Nanobody mutations against a Paenibacillaceae DUF1292 protein

The starting design was a 119-residue nanobody (VHH), modelled with its CDR3 lying along the strands of a DUF1292 domain-containing protein from Paenibacillaceae.

Target: MEDHAHALKRISVLKEAYGNEVLLVDENGAEQPFALKAEFSLGSRCYAALQSPSMRKEDEVEMFLIVMGADGTPQLETIEGDEEWEAASEAYDELLFAENV

Starting design: ELQLVESGGGLVQAGGSLTVSCAASGFTLSSYDTGWSRQAPGKERELVAAIDTDGDTYYADTVKGRFTISRDNAKNTLYLQMNSLKPEDTAMYYCAKYNTRGGVTLAYWGQGTQVTVSG

Residues are numbered sequentially along each chain, not by an antibody scheme. In CDR3, T105 and A107 formed backbone hydrogen bonds with the backbone of target V25 and L23. V104 rested against target F64, L76 and E77, and L106 against target Y18, V22 and L76. Salt bridges joined binder R101 to target E77 and binder K97 to target D71, and CDR1 and the framework added further contacts.

All structures and effects on binding came from a predictive model, not from measurement. Each step mutated the working design, meaning the best one found up to that point.

Step 1. L106→M, in CDR3, was expected to enhance affinity. Methionine kept leucine's contacts with target Y18, V22 and L76 and also reached L24 and Q75. Nearby, binder Y108 gained hydrogen bonds to target Y18 and the backbone of P74. A flexible, unbranched side chain probably fitted this largely hydrophobic pocket more closely. The mutation was kept.

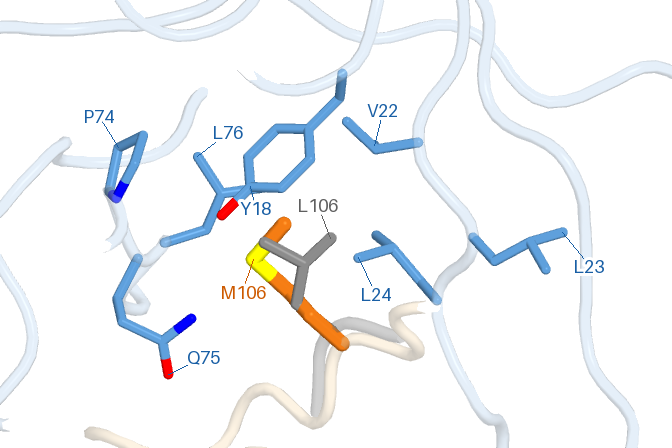
L106→M among target Y18, V22, L24, Q75 and L76, with the old side chain in gray, the new one in orange and target residues in blue. These views use one predicted model apiece and draw its polar contacts as dashes; the text goes by what most predictions agree on, which may be fewer bonds.

Step 2. The CDR3 pair G102→K/A107→S was expected to enhance affinity. K102 retained glycine's backbone hydrogen bonds to target T78 and added packing and a salt bridge with E77. S107 kept the backbone bond to target L23, but exchanged packing on that residue for a hydrogen bond to E31. Binder Y32 gained a hydrogen bond to target D71, while binder K97 lost its salt bridge there, and binder S37 and Y98 lost their bonds to E31. Both new side chains suited their acidic neighbours, though neither could be credited alone. Both entered the working design.

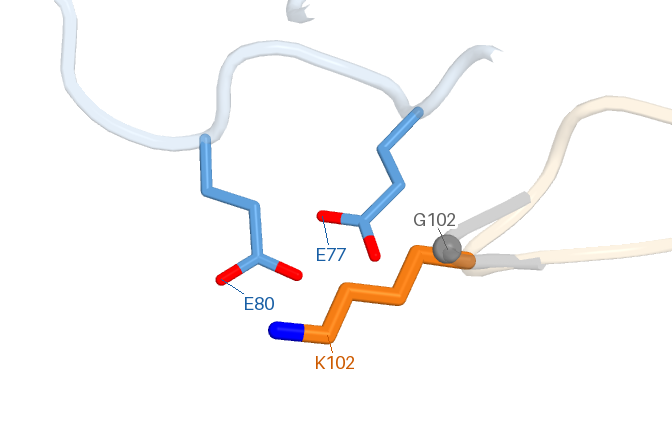
G102→K beside target E77 and E80.

Step 3. With S107→N, a large reduction in affinity was expected. Asparagine bonded to target L23 and E31 as serine had, and also packed against L23. Binder K97 and Y98 recovered their links to target D71 and E31, but binder Y32 lost its bond to D71 and framework W109 its packing on E31. These exchanges did not explain so large a drop. Serine stayed.

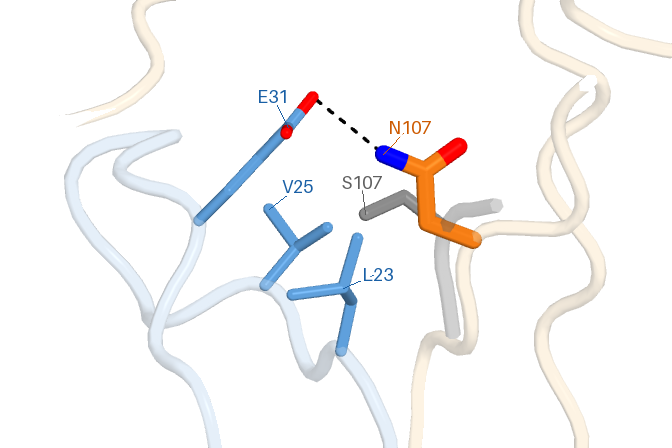
S107→N with target L23, V25 and E31.

Step 4. S107→K was expected to reduce affinity. Lysine kept the backbone bond, lay against target L23 and E31, and formed a salt bridge with E31. Binder K97 and N99 gained polar contacts with target D71, while binder Y32 and W109 suffered the same losses as with asparagine. A longer side chain may have crowded this site despite its complementary charge, and it was not kept.

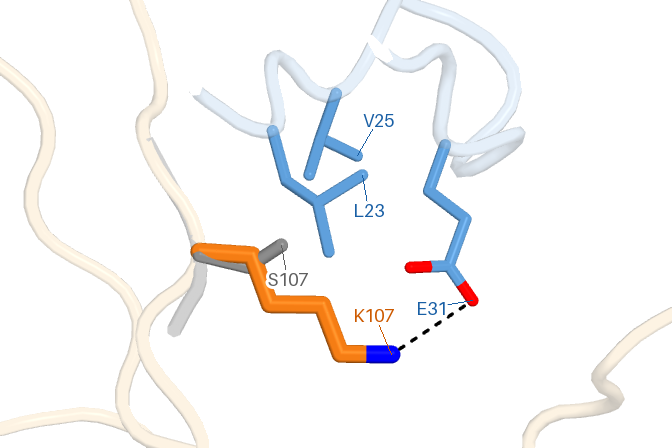
S107→K near target L23, V25 and E31.

Step 5. F27→Q/G103→Q, in CDR1 and CDR3, was expected to reduce affinity sharply. Beforehand, F27 had only grazed target D71 and T73, and G103 had grazed target T78. The mutant could not be placed reliably on the target, leaving no new contacts to interpret. Either original residue might have supported the shape of its loop, and both were retained.

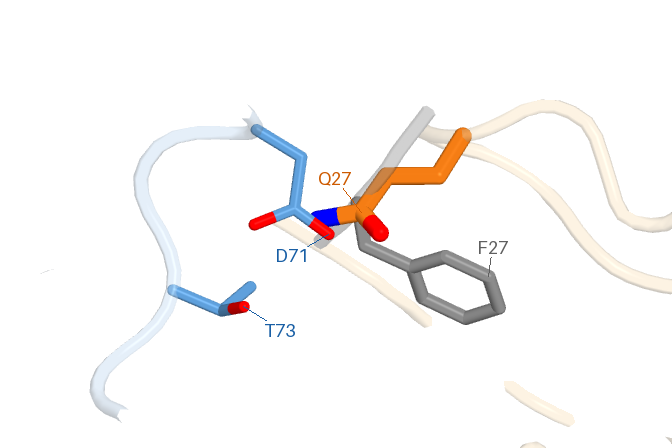
F27→Q beside target D71 and T73.

Step 6. For M106→V, the expectation was reduced affinity. Valine still touched target Y18, V22, L24 and L76 but no longer reached Q75, and the backbone-to-backbone hydrogen bond between binder K102 and target T78 disappeared. The short, branched side chain probably filled the pocket less well, so methionine remained.

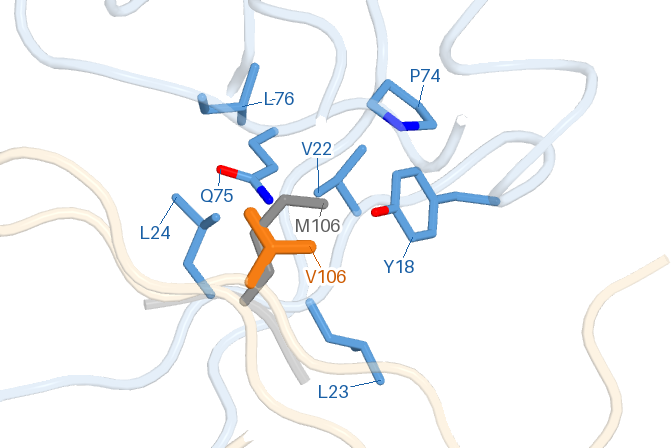
M106→V among target Y18, V22, L24, Q75 and L76.

Step 7. V104→W, in CDR3, was expected to reduce affinity greatly and was discarded. Valine had nestled against target F64, L76 and E77, whereas the tryptophan variant had no dependable modelled position. The indole ring was plausibly too bulky for that space.

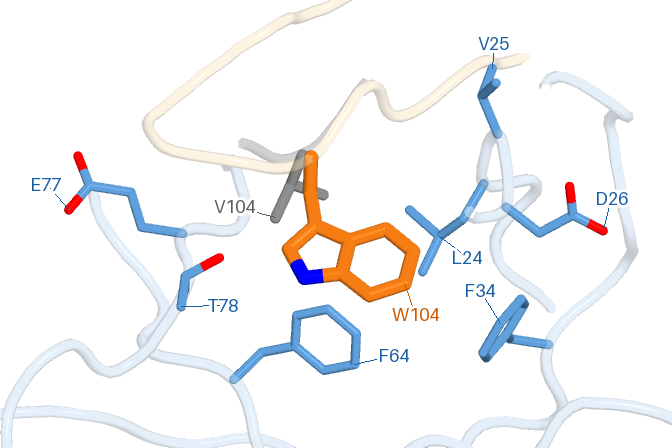
V104→W with target L24, F34, F64, E77 and T78.

Step 8. T105→W, also in CDR3, was expected to reduce affinity. Like threonine, tryptophan packed against target V25 and paired with its backbone, so the contacts offered no explanation. The working design kept threonine.

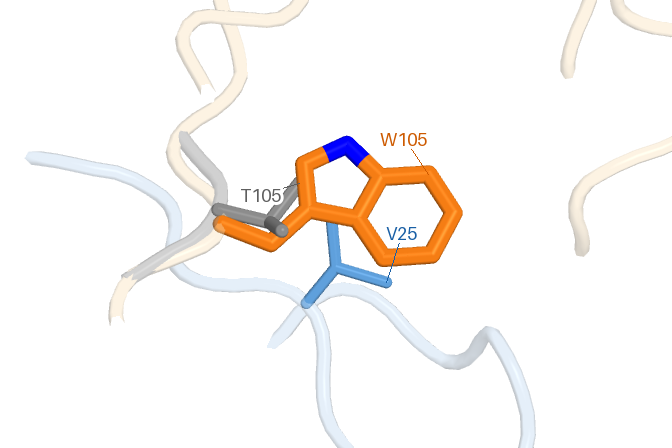
T105→W next to target V25.

Step 9. Together, the CDR3 mutations R101→Y/T105→L were expected to reduce affinity severely. R101 had lain across target V67, Q75 and E77, forming a salt bridge with the last, and T105 had paired with target V25. No trustworthy arrangement emerged for the double mutant. Losing the charge may have contributed, but this step could not separate the mutations, and neither was adopted.

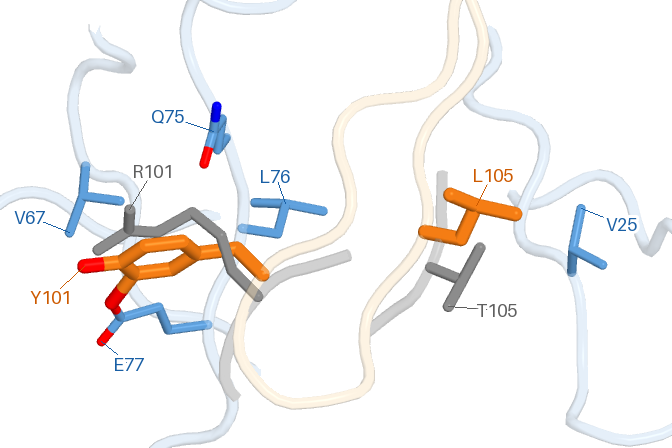
R101→Y/T105→L with target V25, V67, Q75 and E77.

Step 10. V104→M was expected to reduce affinity by a wide margin. Methionine met target F64, L76 and E77 as valine had, but binder K102 lost its backbone hydrogen bonds to target T78, and binder W109 came off target E31. Binder S37 and K97 regained their links to target E31 and D71. The longer side chain may have displaced the adjoining part of the loop. Valine stayed.

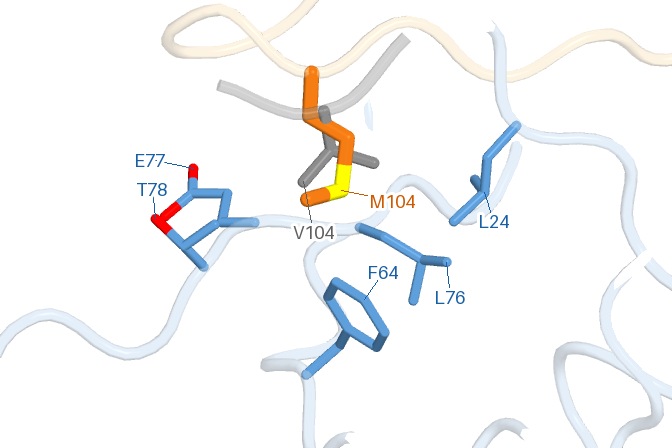
V104→M among target F64, L76, E77 and T78.

Step 11. S107→V was expected to leave affinity about unchanged. Valine preserved the backbone bond to target L23 and packed on L23 and E31 in place of serine's hydrogen bond. Binder S37, K97 and Y98 recovered their starting polar contacts, while binder Y32 lost its bond to target D71, and binder M106 and W109 their packing on target V22 and E31. Compactness seemed to matter more here than polarity. With no clear gain, serine was retained.

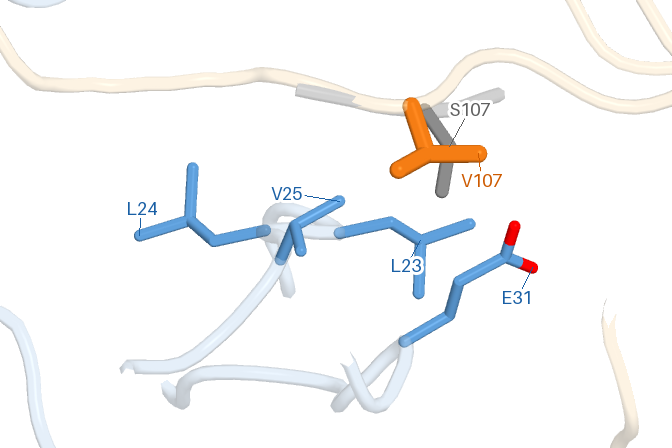
S107→V beside target L23, V25 and E31.

Step 12. Y98→H, in CDR3, was expected to reduce affinity and was dropped. Tyrosine had only brushed target E31, and histidine made similarly faint contact with target V25 and E31. Binder N99 gained a hydrogen bond to target Q75. Nothing in these contacts accounted for the decline.

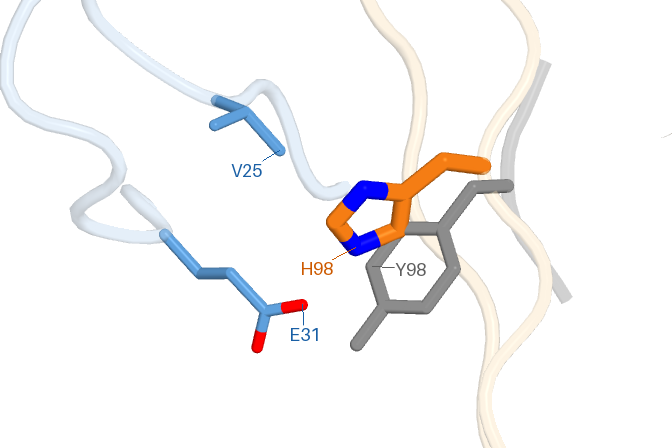
Y98→H near target V25 and E31.

Step 13. M106→I brought an expected reduction in affinity. Isoleucine touched the same target residues as methionine, Q75 included, yet binder K102 again lost its backbone pairing with target T78. Leucine, valine and isoleucine had all fared worse than methionine, which suggested that the pocket preferred an unbranched chain. The working design was unchanged.

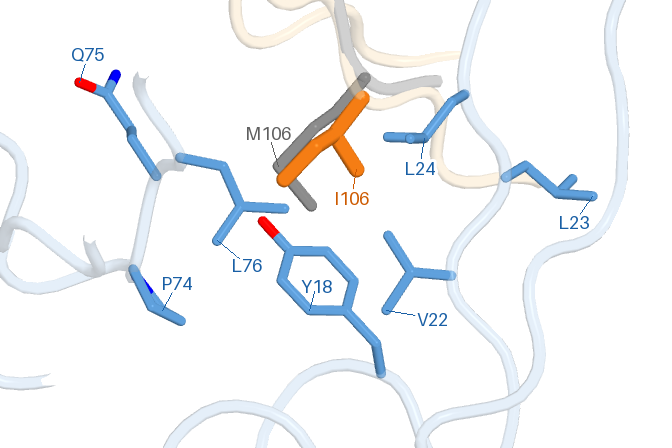
M106→I among target Y18, V22, L24, Q75 and L76.

Step 14. K97→L, at the base of CDR3, was expected to enhance affinity. Lysine, without its salt bridge since step 2, had been only marginally in touch with target Y18, and leucine made no persistent target contact. The gains appeared in CDR1: F27 packed on target T73, T28 packed on target D71, and Y32 hydrogen-bonded to target T73. Leucine may have acted indirectly, helping that loop settle against the target. It was carried forward.

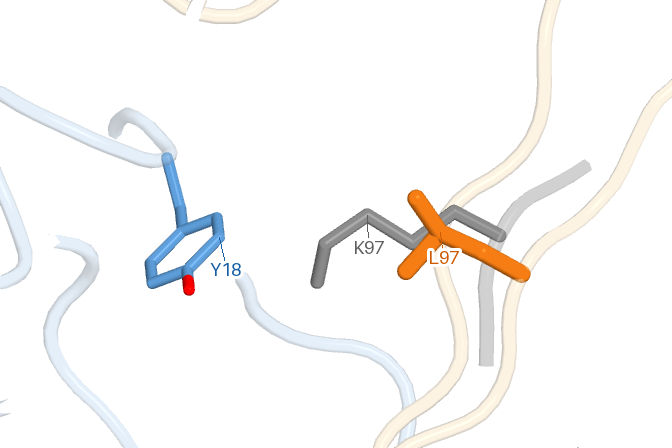
K97→L with target Y18.

Step 15. With T105→I, affinity was expected to be greatly reduced. Threonine had held target V25 through packing and a backbone bond, but the mutant's placement was too uncertain to read. Isoleucine shares threonine's branching and, like tryptophan and leucine, is larger and lacks a hydroxyl, so small size or polarity may have mattered. Threonine remained.

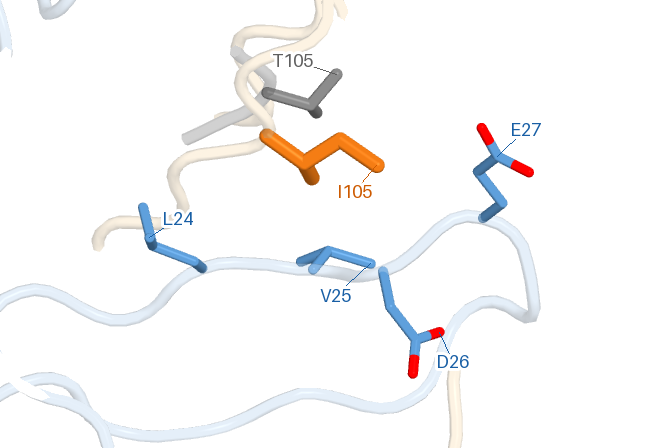
T105→I beside target L24, V25, D26 and E27.

Step 16. G103→E was expected to reduce affinity strongly. Glycine had lightly touched target T78, whereas glutamate found no lasting partner, and binder K102 lost its backbone pairing with T78. The loop may have needed glycine's conformational freedom, which would also fit the glutamine in step 5. Glycine was kept.

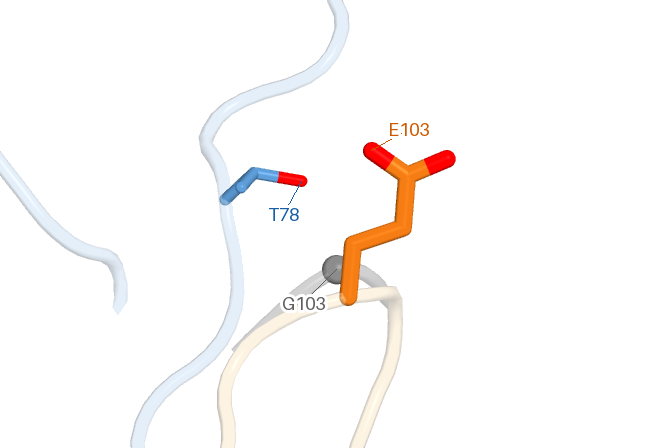
G103→E next to target T78.

Step 17. The combination V104→I/M106→L was expected to reduce affinity. I104 kept target F64, L76 and E77 but lacked the T78 contact that valine now made, and L106 fell short of target Q75. Binder R101 lost a hydrogen bond to Q75 and binder K102 its backbone bonds to T78, although binder N99 gained a bond to target Y18. Either mutation could have loosened the loop's fit, and both were set aside.

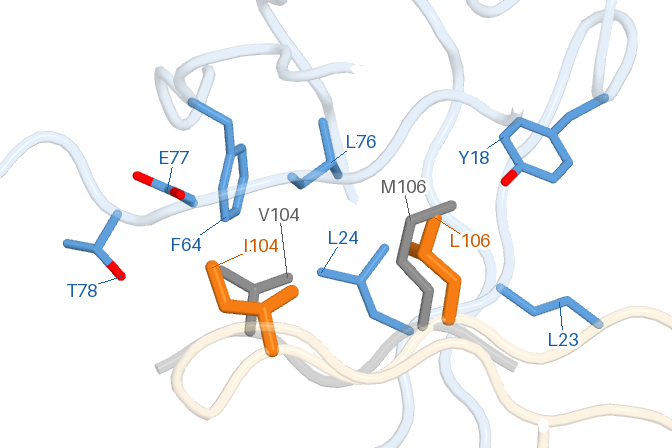
V104→I/M106→L among target Y18, L24, F64, L76 and T78.

Step 18. For V104→I/S107→V, reduced affinity was expected. I104 again missed target T78, and V107 packed on target E31 instead of hydrogen-bonding to it. Binder K102 gained a salt bridge with target E80 but lost its backbone pairing with T78, and binder Y98 no longer packed on target V25. Since S107→V alone had been neutral, isoleucine was the likelier cause, though that comparison predated K97→L. Neither was kept.

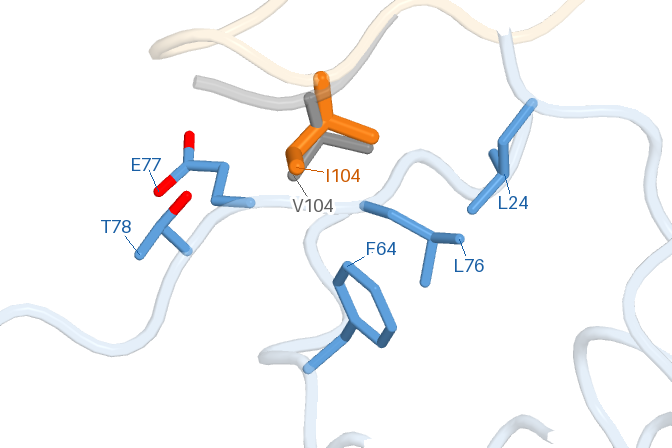
V104→I with target F64, L76, E77 and T78.

Step 19. R101→Y on its own was expected to reduce affinity steeply. Tyrosine still covered target V67, Q75 and E77, but without arginine's salt bridge to E77 or hydrogen bond to Q75. Binder K102 also lost its backbone pairing with target T78, and binder M106 and Y108 their packing on target Q75 and Y18. Arginine's charged tip probably helped anchor the whole loop, consistent with step 9, and it was retained.

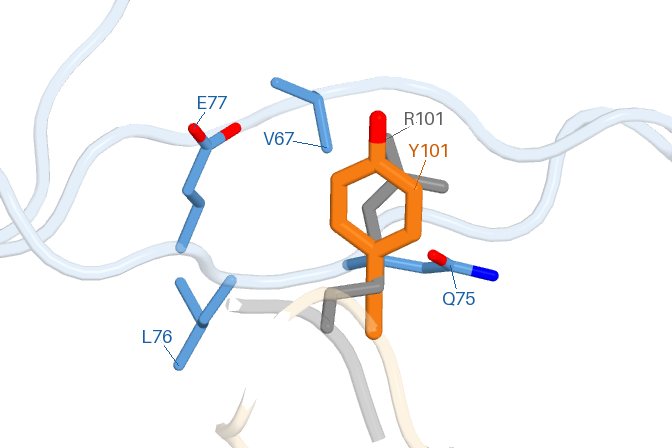
R101→Y beside target V67, Q75, L76 and E77.

The best design overall was the one from step 14, carrying K97→L/G102→K/L106→M/A107→S. Its interface was modelled with confidence, and these mutations together were expected to enhance affinity greatly over the start.

Final design: ELQLVESGGGLVQAGGSLTVSCAASGFTLSSYDTGWSRQAPGKERELVAAIDTDGDTYYADTVKGRFTISRDNAKNTLYLQMNSLKPEDTAMYYCALYNTRKGVTMSYWGQGTQVTVSG

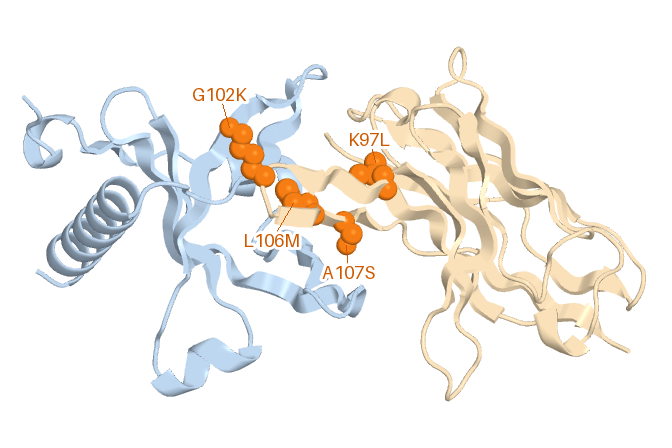
The whole final complex, with the target in pale blue, the binder in pale orange and the side chains that differ from the start as orange spheres.

The predictions favored a binder whose CDR3 backbone paired with target L23, V25 and T78. Every mutant seen to lose the T78 pairing had lower expected affinity. For the hydrophobic surface around target Y18, V22, L24, F64 and L76, they preferred a small valine at binder position 104 and a flexible methionine at 106. Beside acidic target E77 they favored arginine at binder position 101. Lysine at 102 and serine at 107, the latter facing target E31, were favored as a pair, and valine was also tolerated at 107. Leucine at binder position 97 appeared to help CDR1 meet target D71 and T73, while Y98, G103 and T105 were best left alone.

In the binder, the predictions argued against enlarging 104, using branched side chains at 106, replacing arginine with tyrosine at 101, putting glutamate at 103 or larger hydrophobic residues at 105, and placing asparagine or lysine at 107. A close fit and an undisturbed loop seemed to count for more than extra bulk or an additional salt bridge.